Researcher: The target is the phage tail assembly chaperone protein (E, or 41 or 14) from Cohaesibacter.

Target sequence: MQINELTGEVSVTLGGKDFTLQATLPRVAALMAELQISGLKQLHFMAAVHDPRLTYAGIKCLAGPDSKGAADGLLFGATSEEADAAIVAALAAGMPEAKSQPGKPGGEATASPSDA

Starting minibinder sequence: SLSKQEKEDIETLKKLEKIRKRLMANPGNTDISDEEFEIILKAKLVAARKQSGELVKQVEKLMKVYKEHPEYYNQ

Modelled complex:
């Protein structure tokens, strides 16, 4: 598994097939819609328990167009830990880096962490 | 003869199974508490240690982001 921290792309070989995963906003939205969930906590829960619905939907939705169709060929028990690890790595690489300052990472929120 | 880390990892995975059973018993309620989510992230760390140090770094990044910006994970 190779992780590009600059782009958030995760390259992984699953069941002899190469996938490039990336947690872009539309791909994460499609993943959440397919699983009918409303939050990121549940995505991480399903990955932690190796739920095959997350494994399949995660690879399918986060894969780029060149590898997306190959997800249907993945064998159930042979890939779930590696696949779920890749999904989690892609979700992590898609998050803004943690900062030492409190508050949001430079959004349209308050310009200062302190407020009355 | 289990190490302290292995004993803690077993307890983490037992707590994860408890969360799974609660969610299965209540399929209409998908809320995950902050306390439960910390257990979920620790369980990912258990799995990551078995695979690679690079995955450990990614899970630790998630744990740090969650600690500093829990609002990103609001449901």
């Amino acid at each position: 598994m190779q992780i590009n921290e600059l782009t958030g792309e995760v390259s992984v070989t699953l069941g002899g097939k190469d996938f490039t995963l990336q947690a872009t906003l539309p791909r994460v939205a499609a993943l959440m819609a397919e699983l009918q969930i409303s939050g990121l906590k549940q995505l991480h829960f399903m990955a932690a328990v190796h739920d095959p619905r997350l494994t399949y939907a995660g690879i399918k939705c986060l894969a780029g167009p060149d590898s997306k169709g190959a997800a249907d060929g993945l064998l159930f028990g042979a890939t779930s830990e590696e696949a779920d690890a890749a999904i989690v790595a892609a979700l992590a690489a898609g998050m803004p880096e943690a900062k030492s300052q409190p508050g949001k990472p430079g959004g349209e929120a308050t310009a200062s962490p302190s407020d009355a | 003869s289990l190490s302290k880390q292995e004993k803690e990892d077993i307890e983490t995975l037992k707590k994860l199974e408890k969360i799974r059973k609660r969610l299965m018993a209540n399929p209409g309620n998908t809320d995950i508490s902050d306390e439960e989510f910390e257990i979920i992230l620790k369980a990912k760390l258990v799995a990551a240690r078995k695979q690679s140090g690079e995955l450990v770094k990614q899970v630790e990044k998630l744990m740090k982001v969650y600690k500093e910006h829990p609002e990103y994970y609001n449901q």

Modeller: All structures and outcomes here are model predictions, and none has been tested experimentally.

Researcher: The first trial is I40H, in the binder's second helix. What happens?

Modeller: Predicted affinity is much lower than for the starting design, our reference. The isoleucine rests against target H44 and F45, whereas the histidine variant has no reliable pose. A polar ring probably fits poorly where a branched hydrocarbon meets these aromatic side chains.

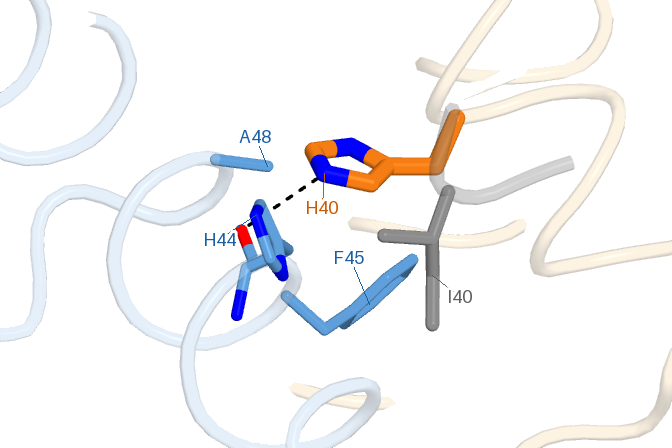
I40H beside target H44, F45 and A48, with the old side chain gray, the new one orange and target residues blue. These views use one predicted model apiece and draw its polar contacts as dashes; a bond that most other predictions lack is treated as absent in the text.

Researcher: What about L16K, in the first helix?

Modeller: It is expected to reduce affinity. The leucine covers target F45, A48 and V49, and with lysine the binder's placement becomes uncertain. That nonpolar patch likely offers nothing to compensate a charge.

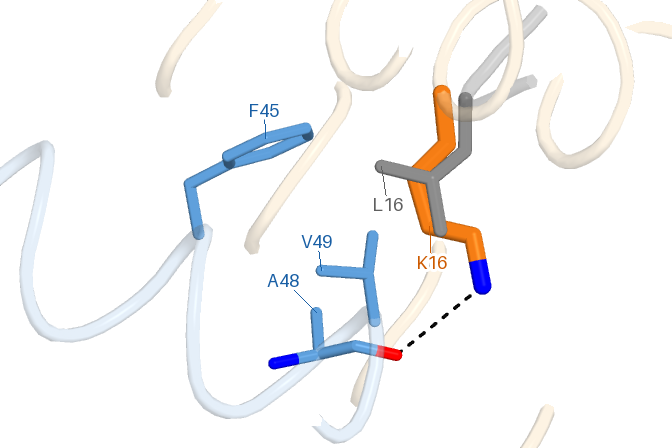
L16K with target F45, A48 and V49.

Researcher: And F37L, in the second helix?

Modeller: This is expected to be a far weaker binder. The phenylalanine lies against target K41 and H44, and no dependable complex emerges with leucine. Hydrophobicity alone seems insufficient, so the ring's size or flatness may matter.

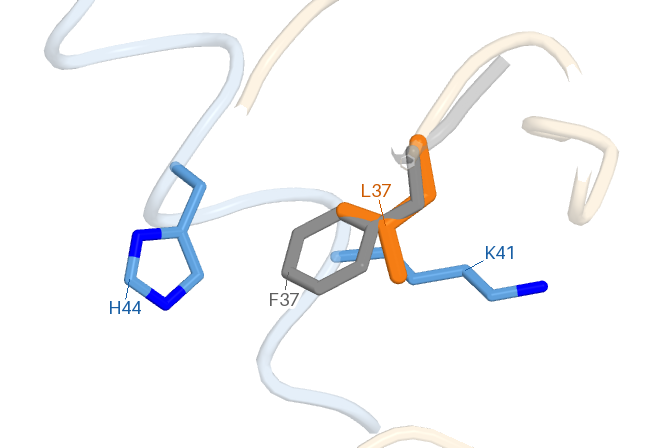
F37L with target K41 and H44.

Researcher: Suppose F37L is paired with Q58R, in the third helix.

Modeller: Predicted affinity is again far below the reference. Binder Q58 touches target I3 and A92 and hydrogen-bonds to E5, but the double variant has no clear pose. F37L alone already causes that, so arginine's own effect is unknown.

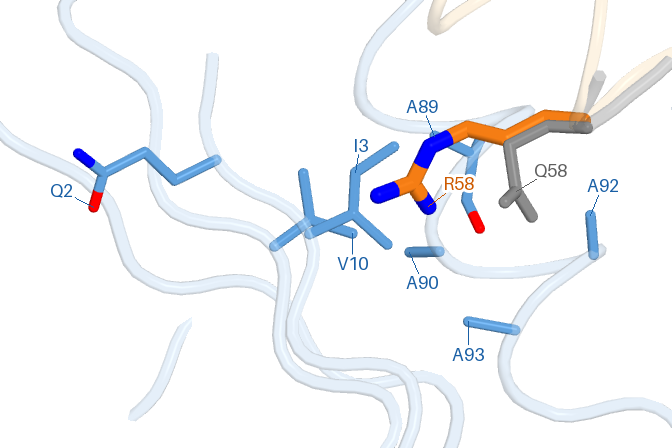
Q58R, with the variant laid onto the earlier design's pose, near target I3, A89, A92 and A93.

Researcher: How does Q58M fare by itself?

Modeller: It is expected to enhance affinity, and becomes the reference. Methionine gives up the hydrogen bond to target E5 but lies against I3, E5 and A92, so that bond appears dispensable. Elsewhere, binder T30 trades packing against target Q42 for a backbone hydrogen bond.

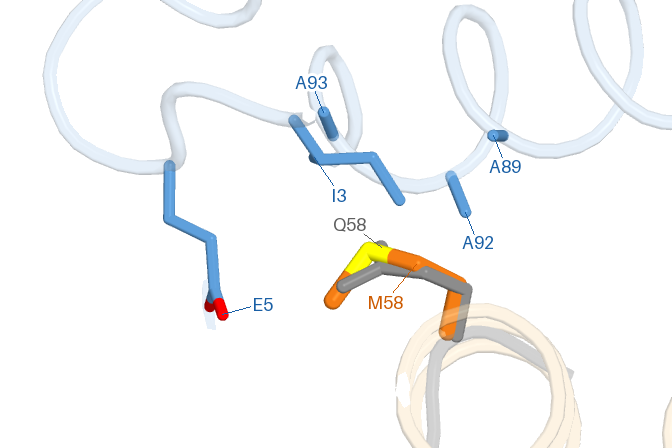
Q58M with target I3, E5, A89, A92 and A93.

Researcher: Next is M58S with E68Y, both in the third helix.

Modeller: Predicted affinity is higher, and both carry forward. Serine touches only target A89, while position 68 merely grazes the target before and after. Binder K61 gains packing on target A92 and M95 and a hydrogen bond to the M95 backbone, though binder K44 loses target V88. A smaller residue at 58 may let the helix settle differently, but neither mutation can be credited alone.

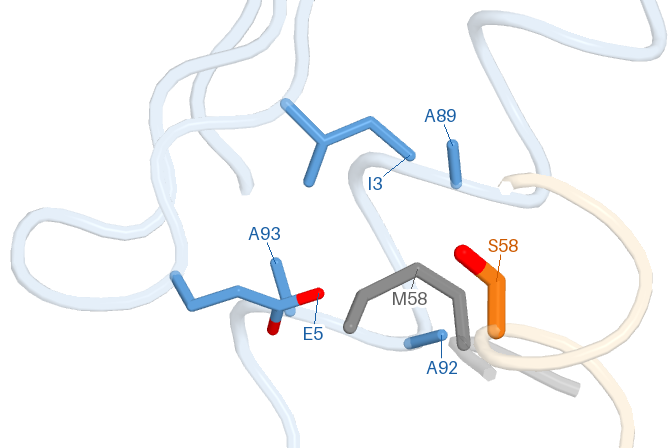
M58S with target I3, E5, A89, A92 and A93.

Researcher: What do K61R and Y68A do together in that helix?

Modeller: They are expected to reduce affinity. Binder K61 hydrogen-bonds to the backbones of target A92 and M95, packs there and forms a salt bridge with E97. Arginine keeps only the salt bridge, perhaps because its broad tip fits less well. Alanine at 68, like the tyrosine, hardly reaches the target, but its share of the loss cannot be separated.

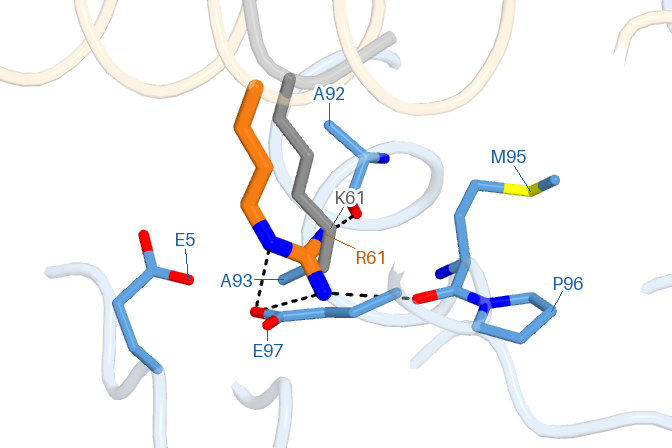
K61R with target A92, M95, P96 and E97.

Researcher: And the charge reversal K64E, also in the third helix?

Modeller: The variant is expected to be a stronger binder, making it the new reference. The lysine has no lasting contact, while glutamate rests on target A98. Binder Y68 now packs against and hydrogen-bonds to target K99, and binder H69 bonds to the A98 backbone. Removing a positive charge near target K99 may let this loop approach.

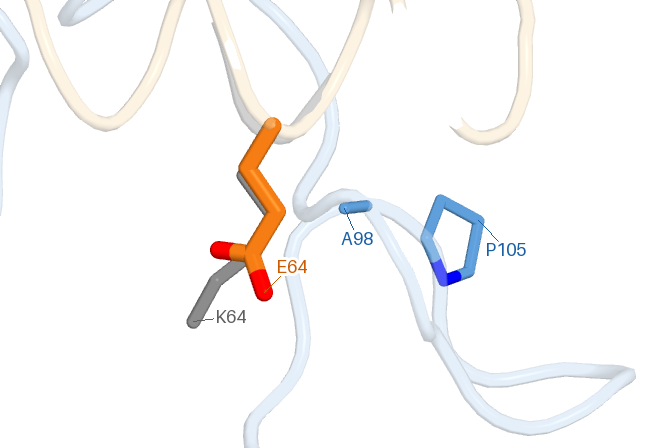
K64E with target A98 and P105.

Researcher: What about F37D with Q75S, at the binder's C-terminus?

Modeller: Predicted affinity is much lower. Binder F37 normally meets target K41 and H44, and Q75 shares a backbone hydrogen bond with target G39, but this variant cannot be placed reliably. Given F37L, losing the ring is the likelier cause, although the mutations are not separated.

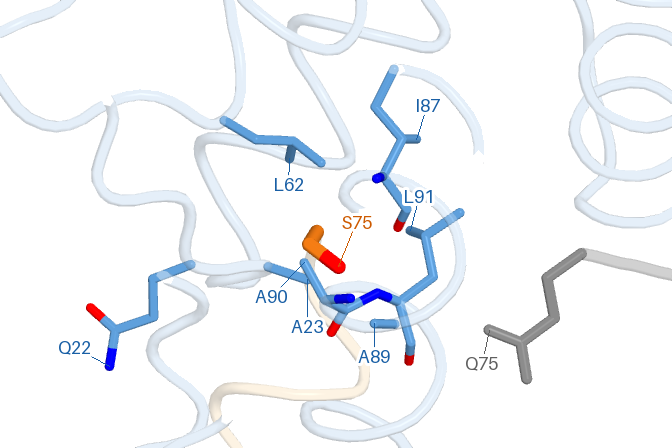
Q75S, with the variant laid onto the earlier design's pose, near target Q22, A23, I87 and L91.

Researcher: How about V65Y, in the third helix?

Modeller: It is expected to reduce affinity sharply. Valine touches target M95 and A98, and tyrosine adds P96 and E97. However, binder K61 loses its salt bridge to target E97, and binder Y72 loses target P96. The larger ring apparently displaces its neighbours.

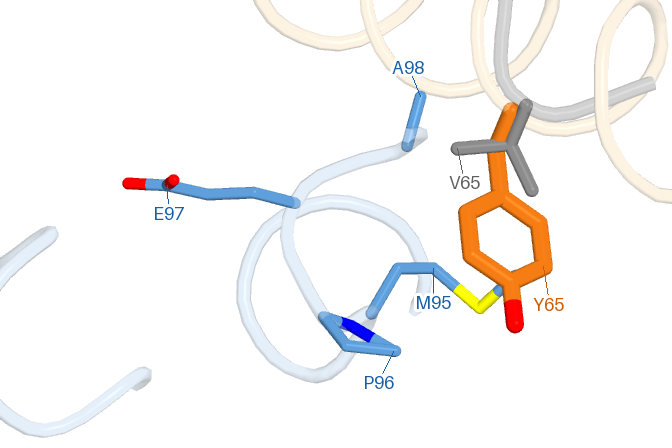
V65Y with target M95, P96, E97 and A98.

Researcher: What does F37L do on the current reference?

Modeller: Predicted affinity is lower. This time a pose holds, and leucine keeps target K41 but loses H44, suggesting that the ring is needed to span both. Farther away, binder E64 gains a salt bridge to target K99 as binder Y68 loses its hydrogen bond there.

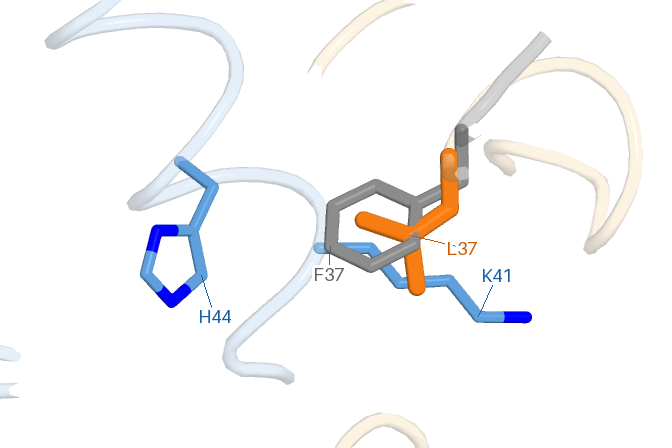
F37L with target K41 and H44.

Researcher: And Y73H, in the binder's C-terminal loop?

Modeller: Expect a much weaker binder. The tyrosine nestles among target L40, K41, H44 and M95, with backbone hydrogen bonds to L40 and K41. Histidine keeps no stable contact, and binder Y68 loses its bond to target K99. The smaller, more polar ring probably cannot anchor the loop.

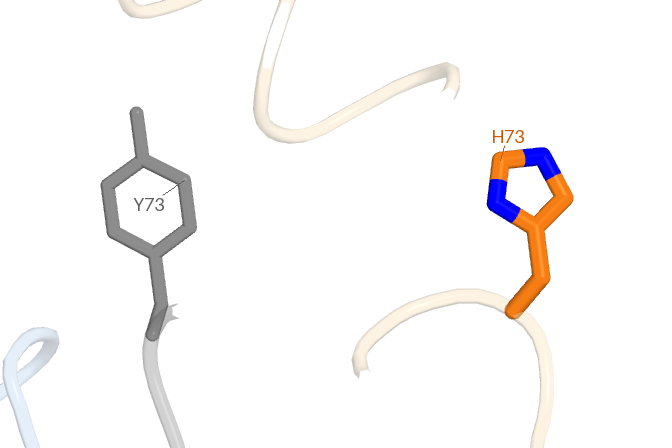
Y73H, with the old binder laid onto the new pose and no target residue close enough to draw.

Researcher: What happens with K44L, in the second helix?

Modeller: It is expected to enhance affinity, and joins the reference. The lysine touches target H44 and A48 and hydrogen-bonds to the H44 backbone. Leucine forfeits that bond but adds target A47 and V88, and this largely nonpolar site plausibly prefers an uncharged side chain. Binder Q51 also gains target A85, while binder L62 loses target H44.

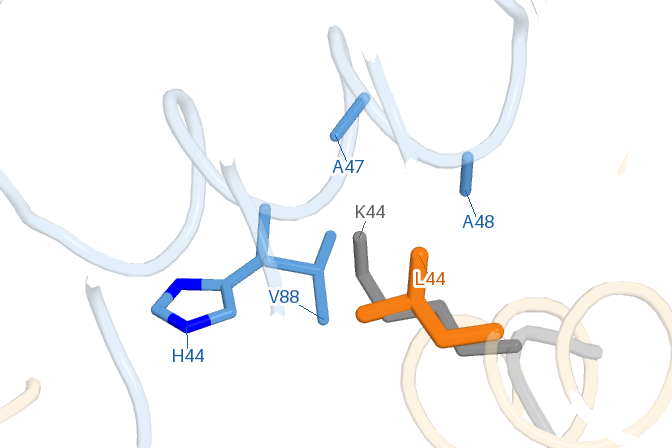
K44L with target H44, A47, A48 and V88.

Researcher: And Q75D, at the terminus?

Modeller: Predicted affinity is essentially unchanged, so the reference stays. Glutamine only brushes target S38 and G39, and aspartate does likewise while also grazing Q42. Such loose contact probably leaves the side chain little influence.

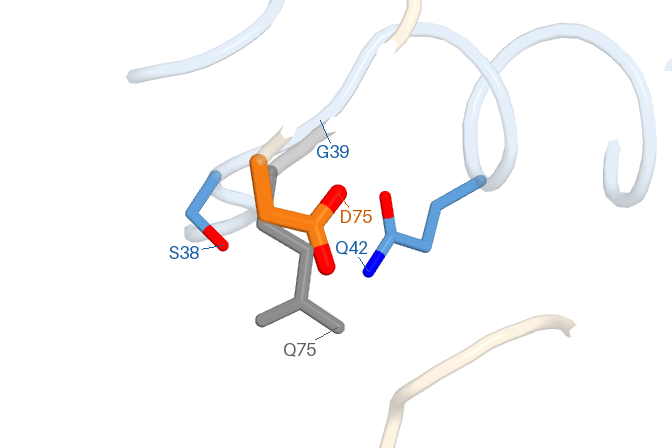
Q75D with target S38, G39 and Q42.

Researcher: What about R20K, in the first helix?

Modeller: It is expected to leave affinity about the same, and is not kept. Both residues lean on target F45, presumably through their similar hydrocarbon stems. Binder Q51 loses target A85 without evident cost.

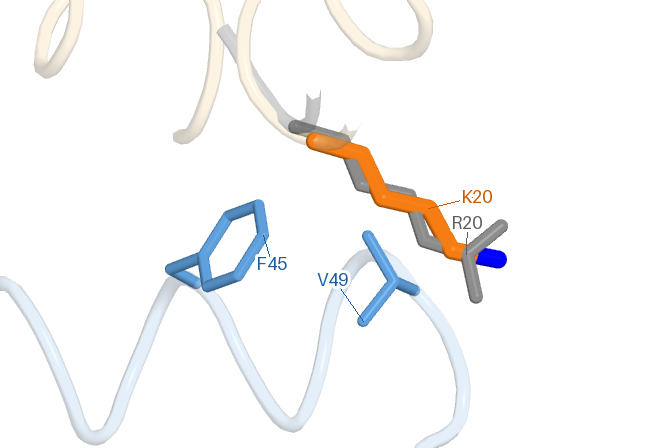
R20K with target F45 and V49.

Researcher: How do I40Q and E64F, in the second and third helices, fare together?

Modeller: Predicted affinity is far lower. In the reference, binder I40 contacts target H44 and F45, and E64 contacts target A98, whereas the variant lacks a trustworthy pose. Polarity at 40 would be a cause consistent with I40H, but E64F may contribute too.

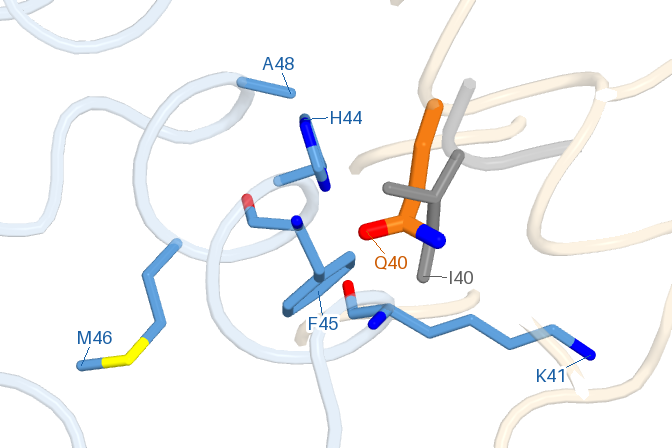
I40Q with target K41, H44, F45, M46 and A48.

Researcher: Which design is best overall?

Modeller: The one completed by K44L, which also carries Q58S, K64E and E68Y. It has a confidently modelled interface and is expected to be a much stronger binder than the start.

Its sequence is: SLSKQEKEDIETLKKLEKIRKRLMANPGNTDISDEEFEIILKALLVAARKQSGELVKSVEKLMEVYKYHPEYYNQ

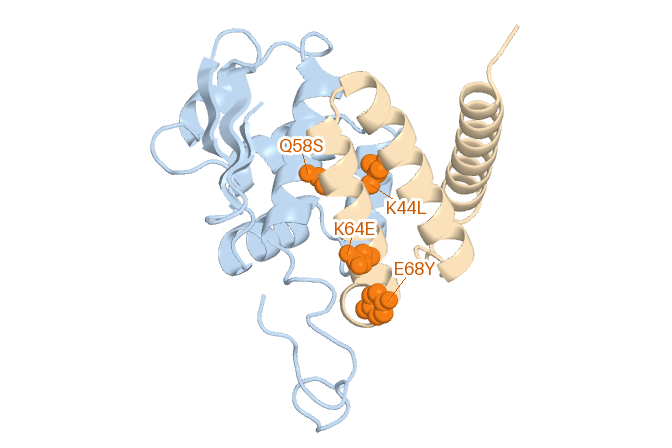
The final complex, with the target pale blue, the binder pale orange and side chains that differ from the start as orange spheres.

Researcher: So what does this target want from a binder?

Modeller: The predictions favor nonpolar cover over the target helix bearing H44, F45 and A48. Binder L16, I19, L23 and I40 surround target F45, and leucine at binder position 44 reaches target A47 and V88. Large aromatic rings suit binder positions 37 and 73, both against target K41 and H44, and binder D34 pairs with that lysine.

Along target A92 to K99, they favor lysine at binder position 61, compact valine at 65 and glutamate rather than lysine at 64. Serine at 58 and tyrosine at 68 are supported only as a pair, while positions 20 and 75 tolerate the substitutions tried.

They argue against charged or polar residues at binder positions 16 and 40, smaller side chains at 37 and 73, and bulk at 65, where added contacts come at the neighbours' expense.